# Residue Swaps in a Two-Helix Contact Surface on Gamma-Glutamylcyclotransferase

The surface covered by the binder is a mixed one: a run of acidic residues lies beside a greasy, aromatic patch, with flexible loops around both. It belongs to gamma-glutamylcyclotransferase from Actinomycetota, and the sequence used may be a single domain of that protein. The binder is a 94-residue minibinder. Structures and binding effects alike were computed, the effects being predicted from model-built interfaces, and nothing was measured.

Target sequence: MAWNRRRQRRRHRRREPRVGEHHVSVSERLFVYGTLRPGDCRWGLLAPYVSDDGIADTVNGTLYDTGLDYPAAVFGGDGVIRGMHFGLVDGTREQALRELDIEEETVDGLYRRVRLTTVSGAEVWAYEYGSGLDLTVIPSGDWFDRD

Starting binder sequence: SRRARRRQRLLALRSIRRGLRLQRGNASPRSLSNMGRILKEIAEELGGAAEDALEAFERFAENKEENGMSDETREAYEEVLRKLKEAERELASQ

Modelled complex:
């Protein structure tokens, strides 16, 4: 009886999901600051999954040059890292994050995917460097302005 | 600690492999110089598979210098990737 009433109430009282109320997820956005940015060598990996033209923004952290043709970010503190964030297409969002996690070798701990709030207040995913190298600070905080 | 140092060396090997793969072996001269220096340091410290990886890297770098990314150089590139993975596996198993 209680089991049946609970099922019945759930189905009967279940309103069609309202977009923007109980099924709203925060739009999944990815912040990129290095080789995944438009104009660098791995943009082609990200481009199929983005839903907008990107928004320039910053996050707190220190940007480093690995000396191996790619940057590393360590988030937190007072430093500023410049980049862009893109929405991920809803239908392929999980696939995109899964493929990017593989590409960033997060299982092996080279990078880890973390949740951040940008300086402008956007909630984003980003890839933080795990460790492994002696690193040189990029004073501008911008991979495209590293010289 | 010794565990922390081992992890640092492991992640350094992975960092080199990532750098090599970004443009399929066509890394900048600066990047190649840094990879060689770091890999030499690791090989001197650890021996074994790390020395094999260094040797493969040196052959790749010489081929690239002489021939660019020819088919022979691409074969050498693939060998470097294999030797780096072997060095990573050996280090991870310790």
């Amino acid at each position: 009886m209680a089991w049946n009433r609970r099922r019945q109430r759930r189905r009967h009282r279940r309103r069609e999901p309202r977009v923007g109320e109980h099924h709203v997820s925060v739009s999944e956005r990815l912040f990129v600051y290095g080789t995944l940015r438009p104009g660098d060598c791995r943009w082609g990996l990200l481009a199929p999954y983005v839903s907008d033209d990107g928004i320039a923004d910053t996050v707190n952290g220190t940007l480093y040059d690995t000396g191996l043709d790619y940057p590393a970010a360590v988030f937190g503190g007072d430093g500023v890292i410049r980049g862009m964030h893109f929405g991920l297409v809803d239908g392929t969002r999980e696939q995109a994050l899964r493929e990017l996690d593989i590409e960033e070798e997060t299982v092996d701990g080279l990078y880890r995917r973390v949740r951040l709030t940008t300086v402008s207040g956007a909630e984003v995913w980003a890839y933080e460097y795990g460790s492994g190298l002696d690193l040189t600070v990029i004073p501008s905080g911008d991979w495209f302005d590293r010289d | 600690s010794r565990r922390a140092r081992r992890r640092q060396r492991l992640l350094a090997l992975r960092s080199i492999r990532r750098g090599l793969r970004l443009q399929r072996g066509n890394a900048s001269p600066r990047s190649l110089s840094n990879m060689g220096r770091i890999l030499k340091e690791i090989a001197e410290e650890l021996g074994g598979a790390a020395e094999d990886a260094l040797e493969a890297f040196e052959r790749f770098a010489e081929n690239k210098e002489e021939n660019g990314m020819s088919d022979e150089t691409r074969e050498a590139y693939e060998e470097v990737l294999r030797k780096l993975k072997e060095a990573e596996r050996e280090l991870a198993s310790q």

The target's acidic side comprises Glu103, Glu104, Glu105 and Asp108, with Asp65, Asp40 and Asp69 elsewhere on the site. Leu68, Tyr70, Leu110, Tyr111, Tyr129 and Leu133 supply the greasy and aromatic surface.

In the starting design, binder helix 1 placed Arg14, Arg17 and Arg18 in salt bridges with target Asp108, Glu105 and Glu104. Binder Leu11 lay against Leu110 and Ser131, and binder Leu22 against Cys41, Arg42, Asp69 and Tyr70. Ser28, in the loop between the helices, hydrogen-bonded to Asp69. On helix 2, Arg30 paired with Asp65, Asn34 hydrogen-bonded to the backbone of Gly67, and Ser31 and Met35 rested on Leu68.

Each candidate below was compared with the reference, meaning the best design so far. The starting design was the first reference.

## 1. Candidate S28T + S31Y

This candidate joined swap S28T, in the interhelix loop, to swap S31Y, near the start of helix 2. The pair was strongly disfavored by the calculation, and the reference was kept.

Ser28 had bonded to target Asp69 through both its backbone and its side chain; Thr28 kept only the side-chain bond. Tyr31 still covered Leu68, as Ser31 had, but binder Met35 lost that leucine, and Leu22 lost Cys41 and Asp69. New contacts, including a salt bridge from Arg21 to Glu103, did not compensate. The bulk of tyrosine may have displaced Met35, although the two swaps were not separated.

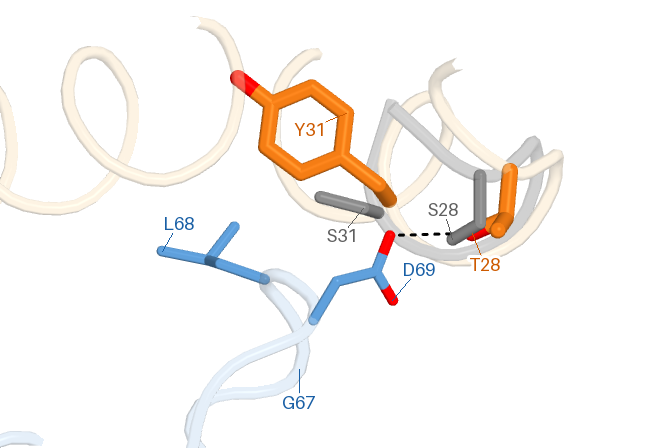
Close-up of swaps S31Y and S28T near target residues Gly67, Leu68 and Asp69, with the old side chains in gray, the new ones in orange and the target's residues in blue. Each close-up shows one of several predicted models, with close polar atoms joined by dashes; only those that persist from model to model count as bonds in the text.

## 2. Candidate R30K + I38F

Both swaps, R30K and I38F, lay on helix 2. The calculation was neutral on them, and the reference did not change.

Arg30 had formed a salt bridge with target Asp65. Lys30 kept the positive charge but not the bridge, and only grazed Gly67. Phe38, in contrast, settled against Leu68 and Leu133, where Ile38 had made only slight contact with Leu133. The added greasy contact possibly offset the lost ionic one, but neither swap was tested alone.

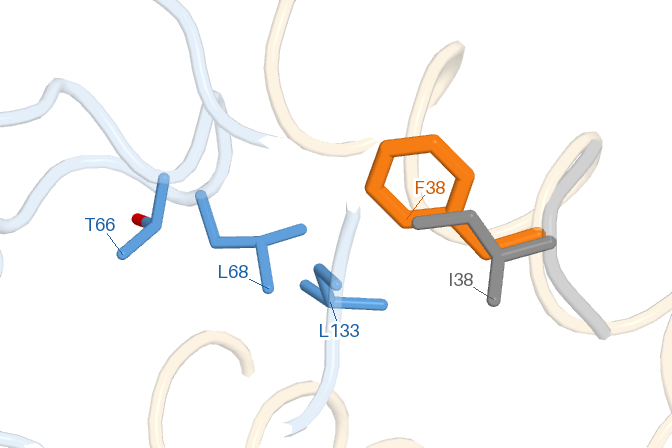
Close-up of swap I38F near target residues Thr66, Leu68 and Leu133.

## 3. Candidate I16Y + R30Y

Here swap I16Y, on helix 1, accompanied swap R30Y, on helix 2. Together they were strongly disfavored by the calculation, leaving the reference in place.

Tyr16 made fuller contact with target Leu68 than Ile16 had. Tyr30 lay on Gly67 and, being uncharged, gave up the salt bridge with Asp65. That loss alone is a doubtful explanation, since candidate 2 shared it without a penalty. Damage also appeared along helix 1: Arg14 lost a hydrogen bond to the backbone of Asp108, Arg17 its salt bridge with Glu105, and Leu22 its contact with Cys41. Which swap caused this is unknown.

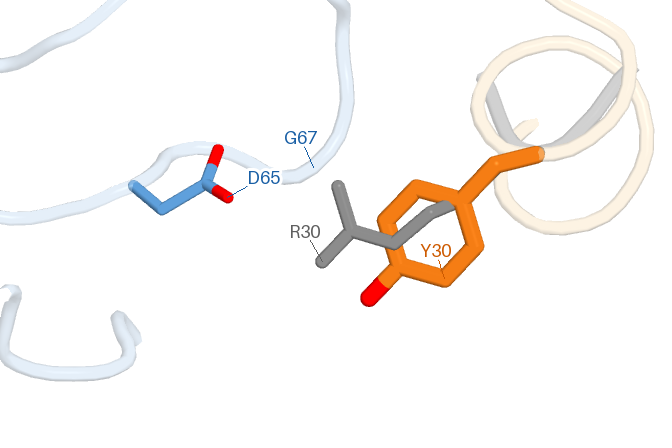
Close-up of swap R30Y near target residues Asp65 and Gly67.

## 4. Candidate R7Y + R21Y

Swaps R7Y and R21Y each replaced an arginine on helix 1 with tyrosine. The calculation disfavored the combination, so the reference stood.

Neither arginine had touched the target much: Arg7 brushed Gly109 and Arg21 brushed Glu105. Tyr7 had no lasting contact, while Tyr21 shifted to a slight one with Glu103. Binder Leu22 also lost Cys41 and Asp69. A plausible reason is the loss of positive charge beside an acidic surface, with the share of each swap unresolved.

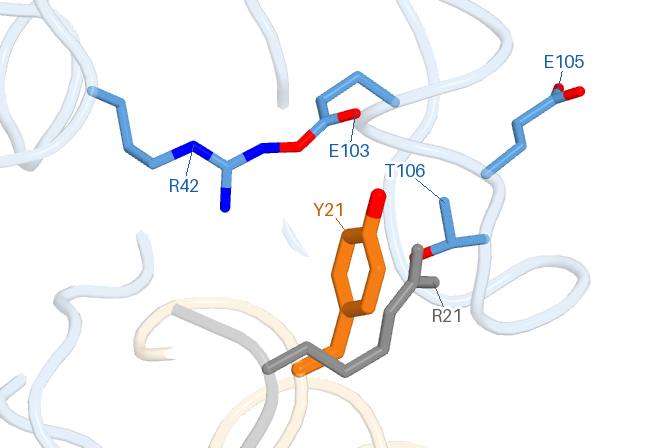
Close-up of swap R21Y near target residues Arg42, Glu103, Glu105 and Thr106.

## 5. Candidate S15V + G19L

Swaps S15V and G19L fell one turn apart on helix 1, facing the target. They were strongly disfavored by the calculation, and the reference was retained.

Ser15 had hydrogen-bonded through its backbone to target Tyr70 and rested on Leu133. Gly19 had come only lightly against Leu68 and Tyr70. With both swaps in place, neither residue could be positioned reliably. Leucine is far larger than glycine, so crowding at position 19 is a reasonable inference, but the contribution of Val15 cannot be excluded.

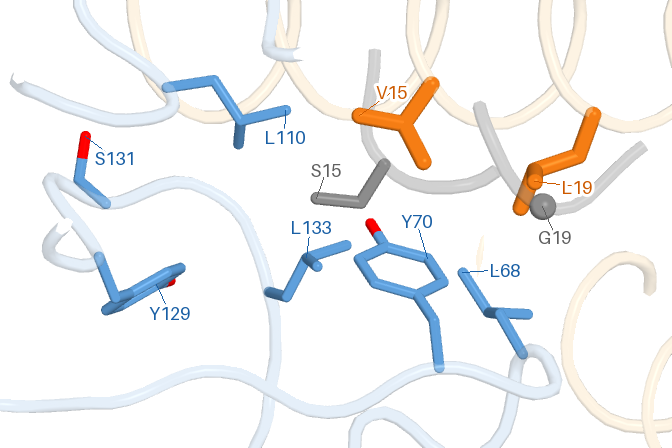
Close-up of swaps S15V and G19L near target residues Leu68, Tyr70, Leu110, Tyr129, Ser131 and Leu133.

## 6. Candidate R21F + N34S

Swap R21F, on helix 1, was combined with swap N34S, on helix 2. Strongly disfavored by the calculation, the pair was not carried forward.

Phe21 exchanged a slight contact with target Glu105 for a slight one with Glu103. Asn34 had hydrogen-bonded through its side chain to the backbone of Gly67; Ser34, which is shorter, only skimmed Gly67 and Leu68. Elsewhere, Leu22 lost Cys41 and Asp69, and Arg30 lost its salt bridge with Asp65. The shorter side chain may explain the missing bond at 34, but not how the penalty divided between the swaps.

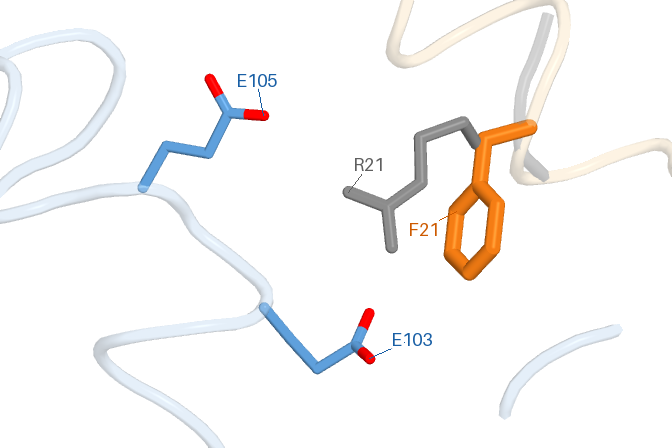
Close-up of swap R21F near target residues Glu103 and Glu105.

## 7. Candidate G19M + N34Y

The swaps were G19M, on helix 1, and N34Y, on helix 2. Their combination was strongly disfavored by the calculation, and the reference remained as before.

The model gave no dependable placement for either new residue. The side-chain hydrogen bond from Asn34 to the backbone of target Gly67 was therefore gone, as were the light contacts of Gly19 with Leu68 and Tyr70. Both replacements were much bulkier than the originals, which suggests a lack of room, though this candidate cannot say at which position.

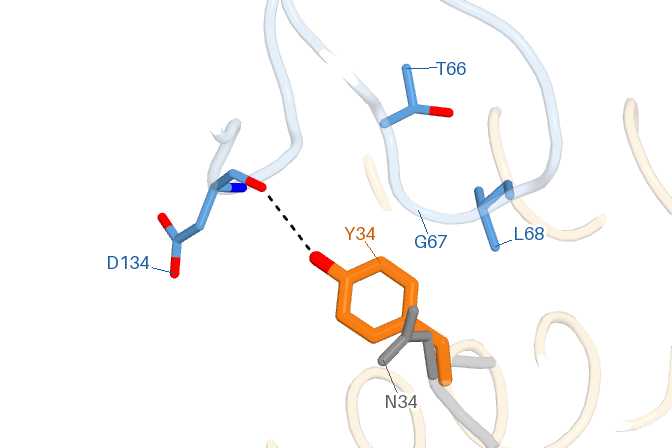
Close-up of swap N34Y near target residues Thr66, Gly67, Leu68 and Asp134.

## 8. Candidate L11Y + G19V

Swaps L11Y and G19V were both on helix 1. This candidate too was strongly disfavored by the calculation, with no change to the reference.

Leu11 had rested on target Leu110 and Ser131, but Tyr11 had no trustworthy position, and nor did Val19. Glycine 19 had now been replaced by leucine, methionine and valine, each time with a different partner and each time with a large predicted penalty. Limited space at 19 fits all three, while the effect of Tyr11 stays unknown.

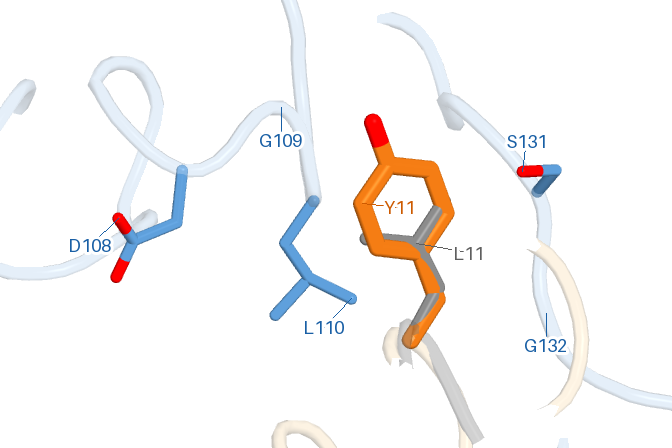
Close-up of swap L11Y near target residues Asp108, Gly109, Leu110, Ser131 and Gly132.

## 9. Candidate S15F + Q23R

Swaps S15F and Q23R lay two turns apart on helix 1. The calculation favored them together; both were carried forward, and this candidate became the reference.

Phe15 kept the backbone hydrogen bond to target Tyr70 and spread over Thr66, Tyr70, Leu110, Tyr129 and Leu133, far beyond the reach of Ser15. Gln23 had touched only Cys41. Arg23 retained that contact, formed salt bridges with Asp40 and Asp69, and hydrogen-bonded to the backbone of Asp69. Arg14 lost its salt bridge with Asp108, although Lys85 gained one there. The likely reason is chemical match, aromatic against greasy surface and positive against negative, with the credit shared.

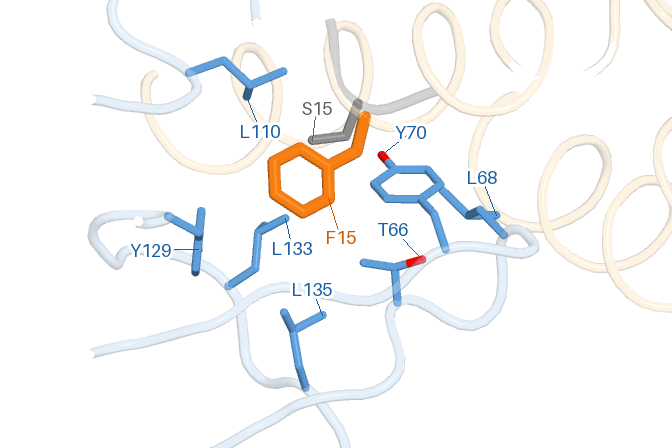
Close-up of swap S15F near target residues Thr66, Leu68, Tyr70, Leu110, Tyr129, Leu133 and Leu135.

## 10. Candidate L11Q + F15H

Swap L11Q came with swap F15H, a second change at position 15. Again the calculation favored the pair, so both swaps were carried forward into a new reference.

Leu11 had been lying on target Gly132 and Leu133; the side chain of Gln11 instead hydrogen-bonded to the backbone of Asp108. His15 kept the backbone bond to Tyr70 and the contacts with Leu110, Tyr129 and Leu133. Its side chain added hydrogen bonds to Tyr70 and to the backbone of Ser131. Arg14 regained its salt bridge with Asp108, while Arg21 lost Glu105 and Arg23 lost its bridge to Asp69. Histidine is both aromatic and polar, which may suit this mixed spot, but the swaps were not tested apart.

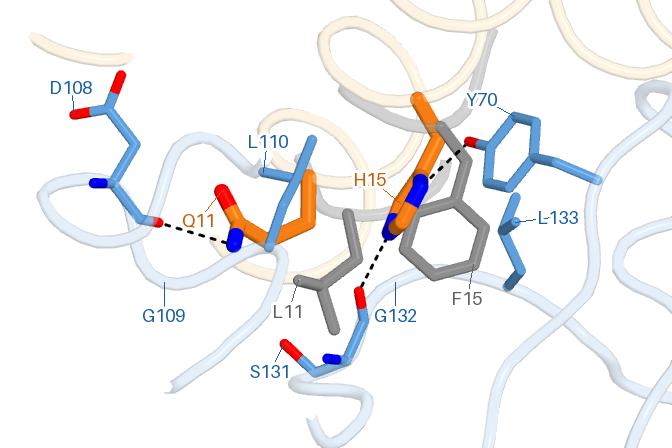
Close-up of swaps F15H and L11Q near target residues Tyr70, Asp108, Gly109, Leu110, Ser131, Gly132 and Leu133.

## 11. Candidate L22I + S28T

Swap L22I, on helix 1, was paired with swap S28T, in the loop. The pair was neither favored nor disfavored by the calculation, and the reference was left alone.

Ile22 covered target Arg42 and Tyr70 just as Leu22 had. Thr28 kept both of Ser28's hydrogen bonds to Asp69 and added contact with that residue. Similar size and polarity at each position probably account for the small effect.

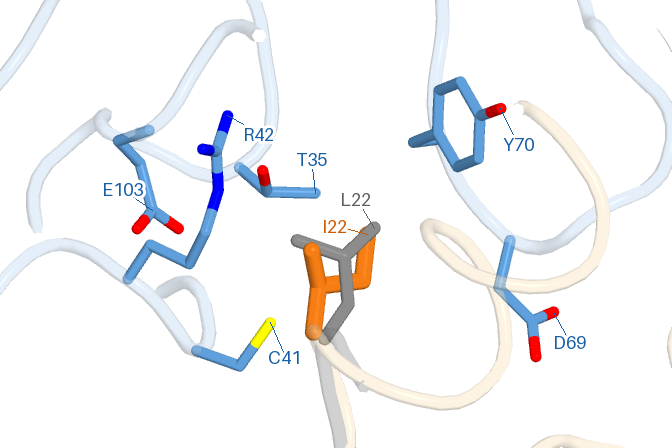
Close-up of swap L22I near target residues Thr35, Cys41, Arg42, Asp69, Tyr70 and Glu103.

## 12. Candidate R23A + S28L

Swap R23A removed the arginine acquired earlier on helix 1, and swap S28L altered the loop. Disfavored by the calculation, they left the reference standing.

Arg23 had bridged to target Asp40 and rested on Cys41; Ala23 reached neither. Leu28 kept the backbone hydrogen bond to Asp69 and lay against it, but lost the side-chain bond. Both swaps thus replaced polar groups facing aspartates with nonpolar ones, a probable reason for the result, in unknown proportion.

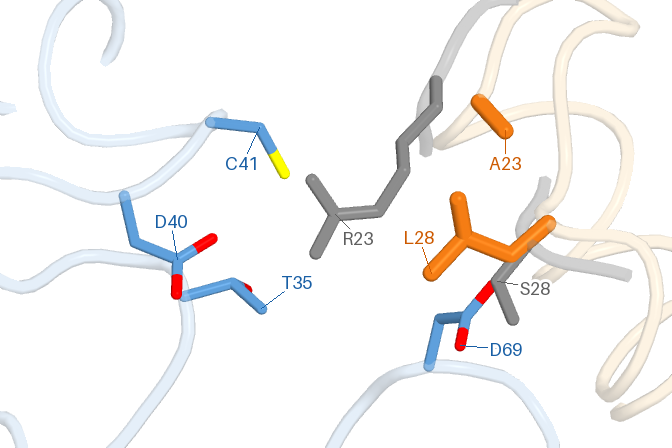
Close-up of swaps R23A and S28L near target residues Thr35, Asp40, Cys41 and Asp69.

## 13. Candidate R7N + A12N

Both swaps, R7N and A12N, put asparagine on helix 1. The calculation was indifferent to them, and the reference carried on.

Arg7 had only grazed target Asp108, and Asn7 had no stable contact. Asn12 made a side-chain hydrogen bond to the backbone of Leu133, where Ala12 had offered little. Gln11 also gained a bond to Ser131, while Gln8 lost Gly132. The contacts do not explain why these gains brought no predicted benefit.

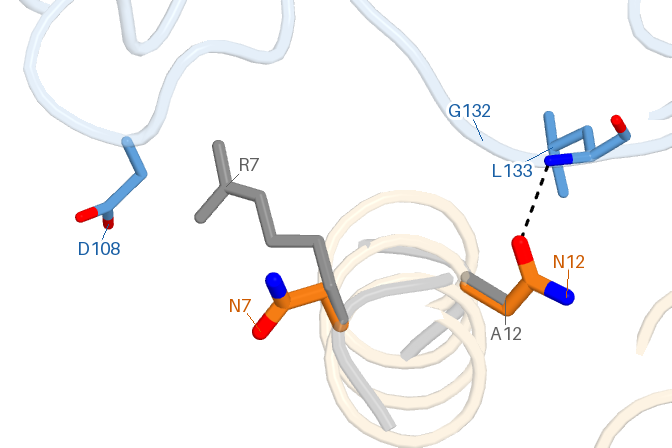
Close-up of swaps A12N and R7N near target residues Asp108, Gly132 and Leu133.

## 14. Candidate R14Y + M35K

Swap R14Y, on helix 1, was joined by swap M35K, on helix 2. The calculation strongly disfavored the two together, and the reference held.

Tyr14 still lay on target Asp108 and Leu110 but, lacking a positive charge, could not keep Arg14's salt bridge with Asp108. Lys35 made only marginal contact with Leu68, which Met35 had covered. His15 lost Tyr129, and Ser31 lost its hydrogen bond to the backbone of Leu68. The missing charge at 14 is a likely contributor, but Lys35 may matter as much.

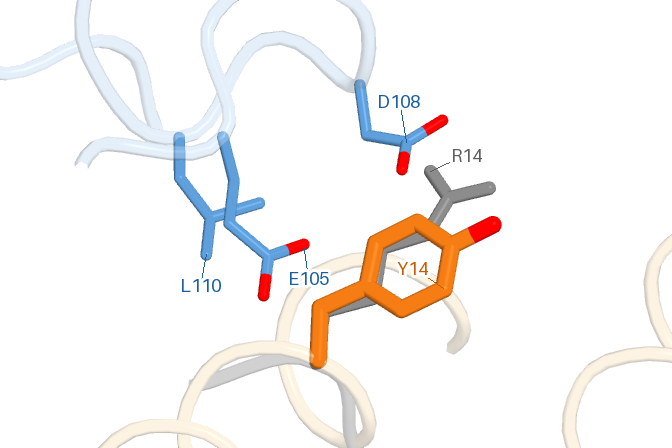
Close-up of swap R14Y near target residues Glu105, Asp108 and Leu110.

## 15. Candidate H15A + S31A

Swaps H15A, on helix 1, and S31A, on helix 2, both cut a side chain back to alanine. The result was disfavored by the calculation, and the reference persisted.

Ala15 kept the backbone hydrogen bond to target Tyr70 and the contact with Leu133, but lost both side-chain hydrogen bonds and the contacts with Leu110 and Tyr129. Ala31 still rested on Leu68 and Asp69 without Ser31's bond to the backbone of Leu68. Alanine's small, nonpolar side chain cannot replace those bonds, which probably explains part of the penalty at one or both positions.

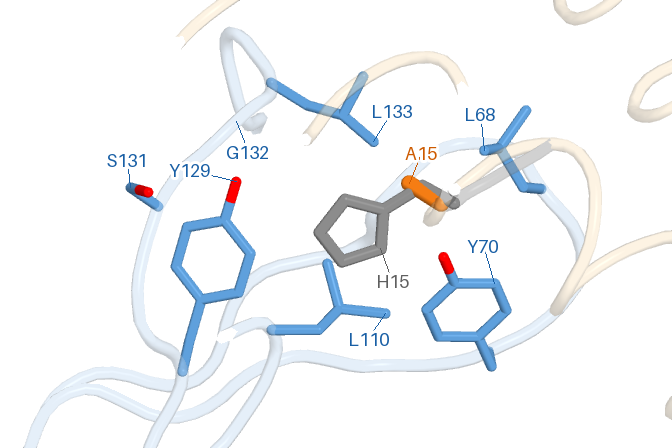
Close-up of swap H15A near target residues Leu68, Tyr70, Leu110, Tyr129, Ser131, Gly132 and Leu133.

## 16. Candidate R7K + I16V

Swaps R7K and I16V were mild changes on helix 1. In the calculation they came out neutral, and the reference was unaltered.

Arg7 had only skimmed target Asp108, and Lys7 had no durable contact. Val16 touched Leu68 as lightly as Ile16 had. Ser31 lost its hydrogen bond to the backbone of Leu68, while Leu22 regained Cys41. Each swap preserved the character of a residue with little contact, which is probably why little changed.

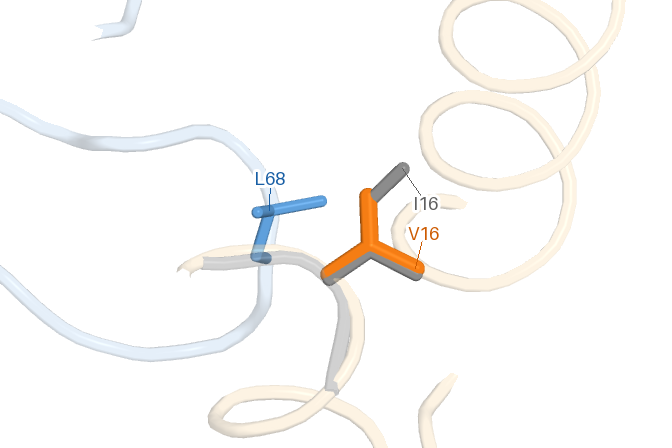
Close-up of swap I16V near target residue Leu68.

## The final design

The overall best was the reference set by candidate 10. It differs from the starting design by L11Q, S15H and Q23R, and was strongly favored over it by the calculation.

Final binder sequence: SRRARRRQRLQALRHIRRGLRLRRGNASPRSLSNMGRILKEIAEELGGAAEDALEAFERFAENKEENGMSDETREAYEEVLRKLKEAERELASQ

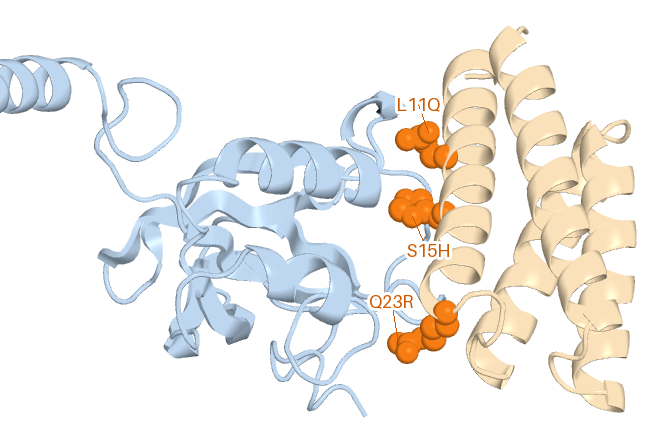
The whole final complex, with the target in pale blue, the binder in pale orange and the side chains that differ from the start as orange spheres.

## What this target wants from a binder

The predictions favor a first helix that matches charge with charge and fills the aromatic patch. At position 15, an aromatic side chain suited Tyr70, Leu110, Tyr129 and Leu133: phenylalanine and then histidine appeared in favored pairs, while valine and alanine appeared in disfavored ones. Histidine's added polarity may help, though L11Q arrived with it.

Positive charge belongs opposite the acidic residues. Arg14 faces Asp108 and Arg23 faces Asp40, and pairs that removed either were disfavored. Arg21 is best kept, since both aromatic replacements fell in disfavored pairs. Arg17 and Arg18 meet Glu105 and Glu104, but were never varied.

Position 19 should stay glycine, the clearest warning here, as three larger residues with three different partners all fared badly. Position 28 wants a small hydroxyl side chain facing Asp69; threonine was tolerated in one pair, though not in another. On helix 2, Asn34 is worth keeping for Gly67, and Ser31 and Met35 for Leu68, but their evidence comes only from mixed pairs. Arg30 bridges Asp65, yet lysine was tolerated there alongside I38F.

What to avoid, then, is bulk at 19, lost positive charge near the acidic residues, and small nonpolar side chains at 15 and 23. Positions 7, 16 and 22 accepted conservative swaps and offer room for change, with little predicted gain so far.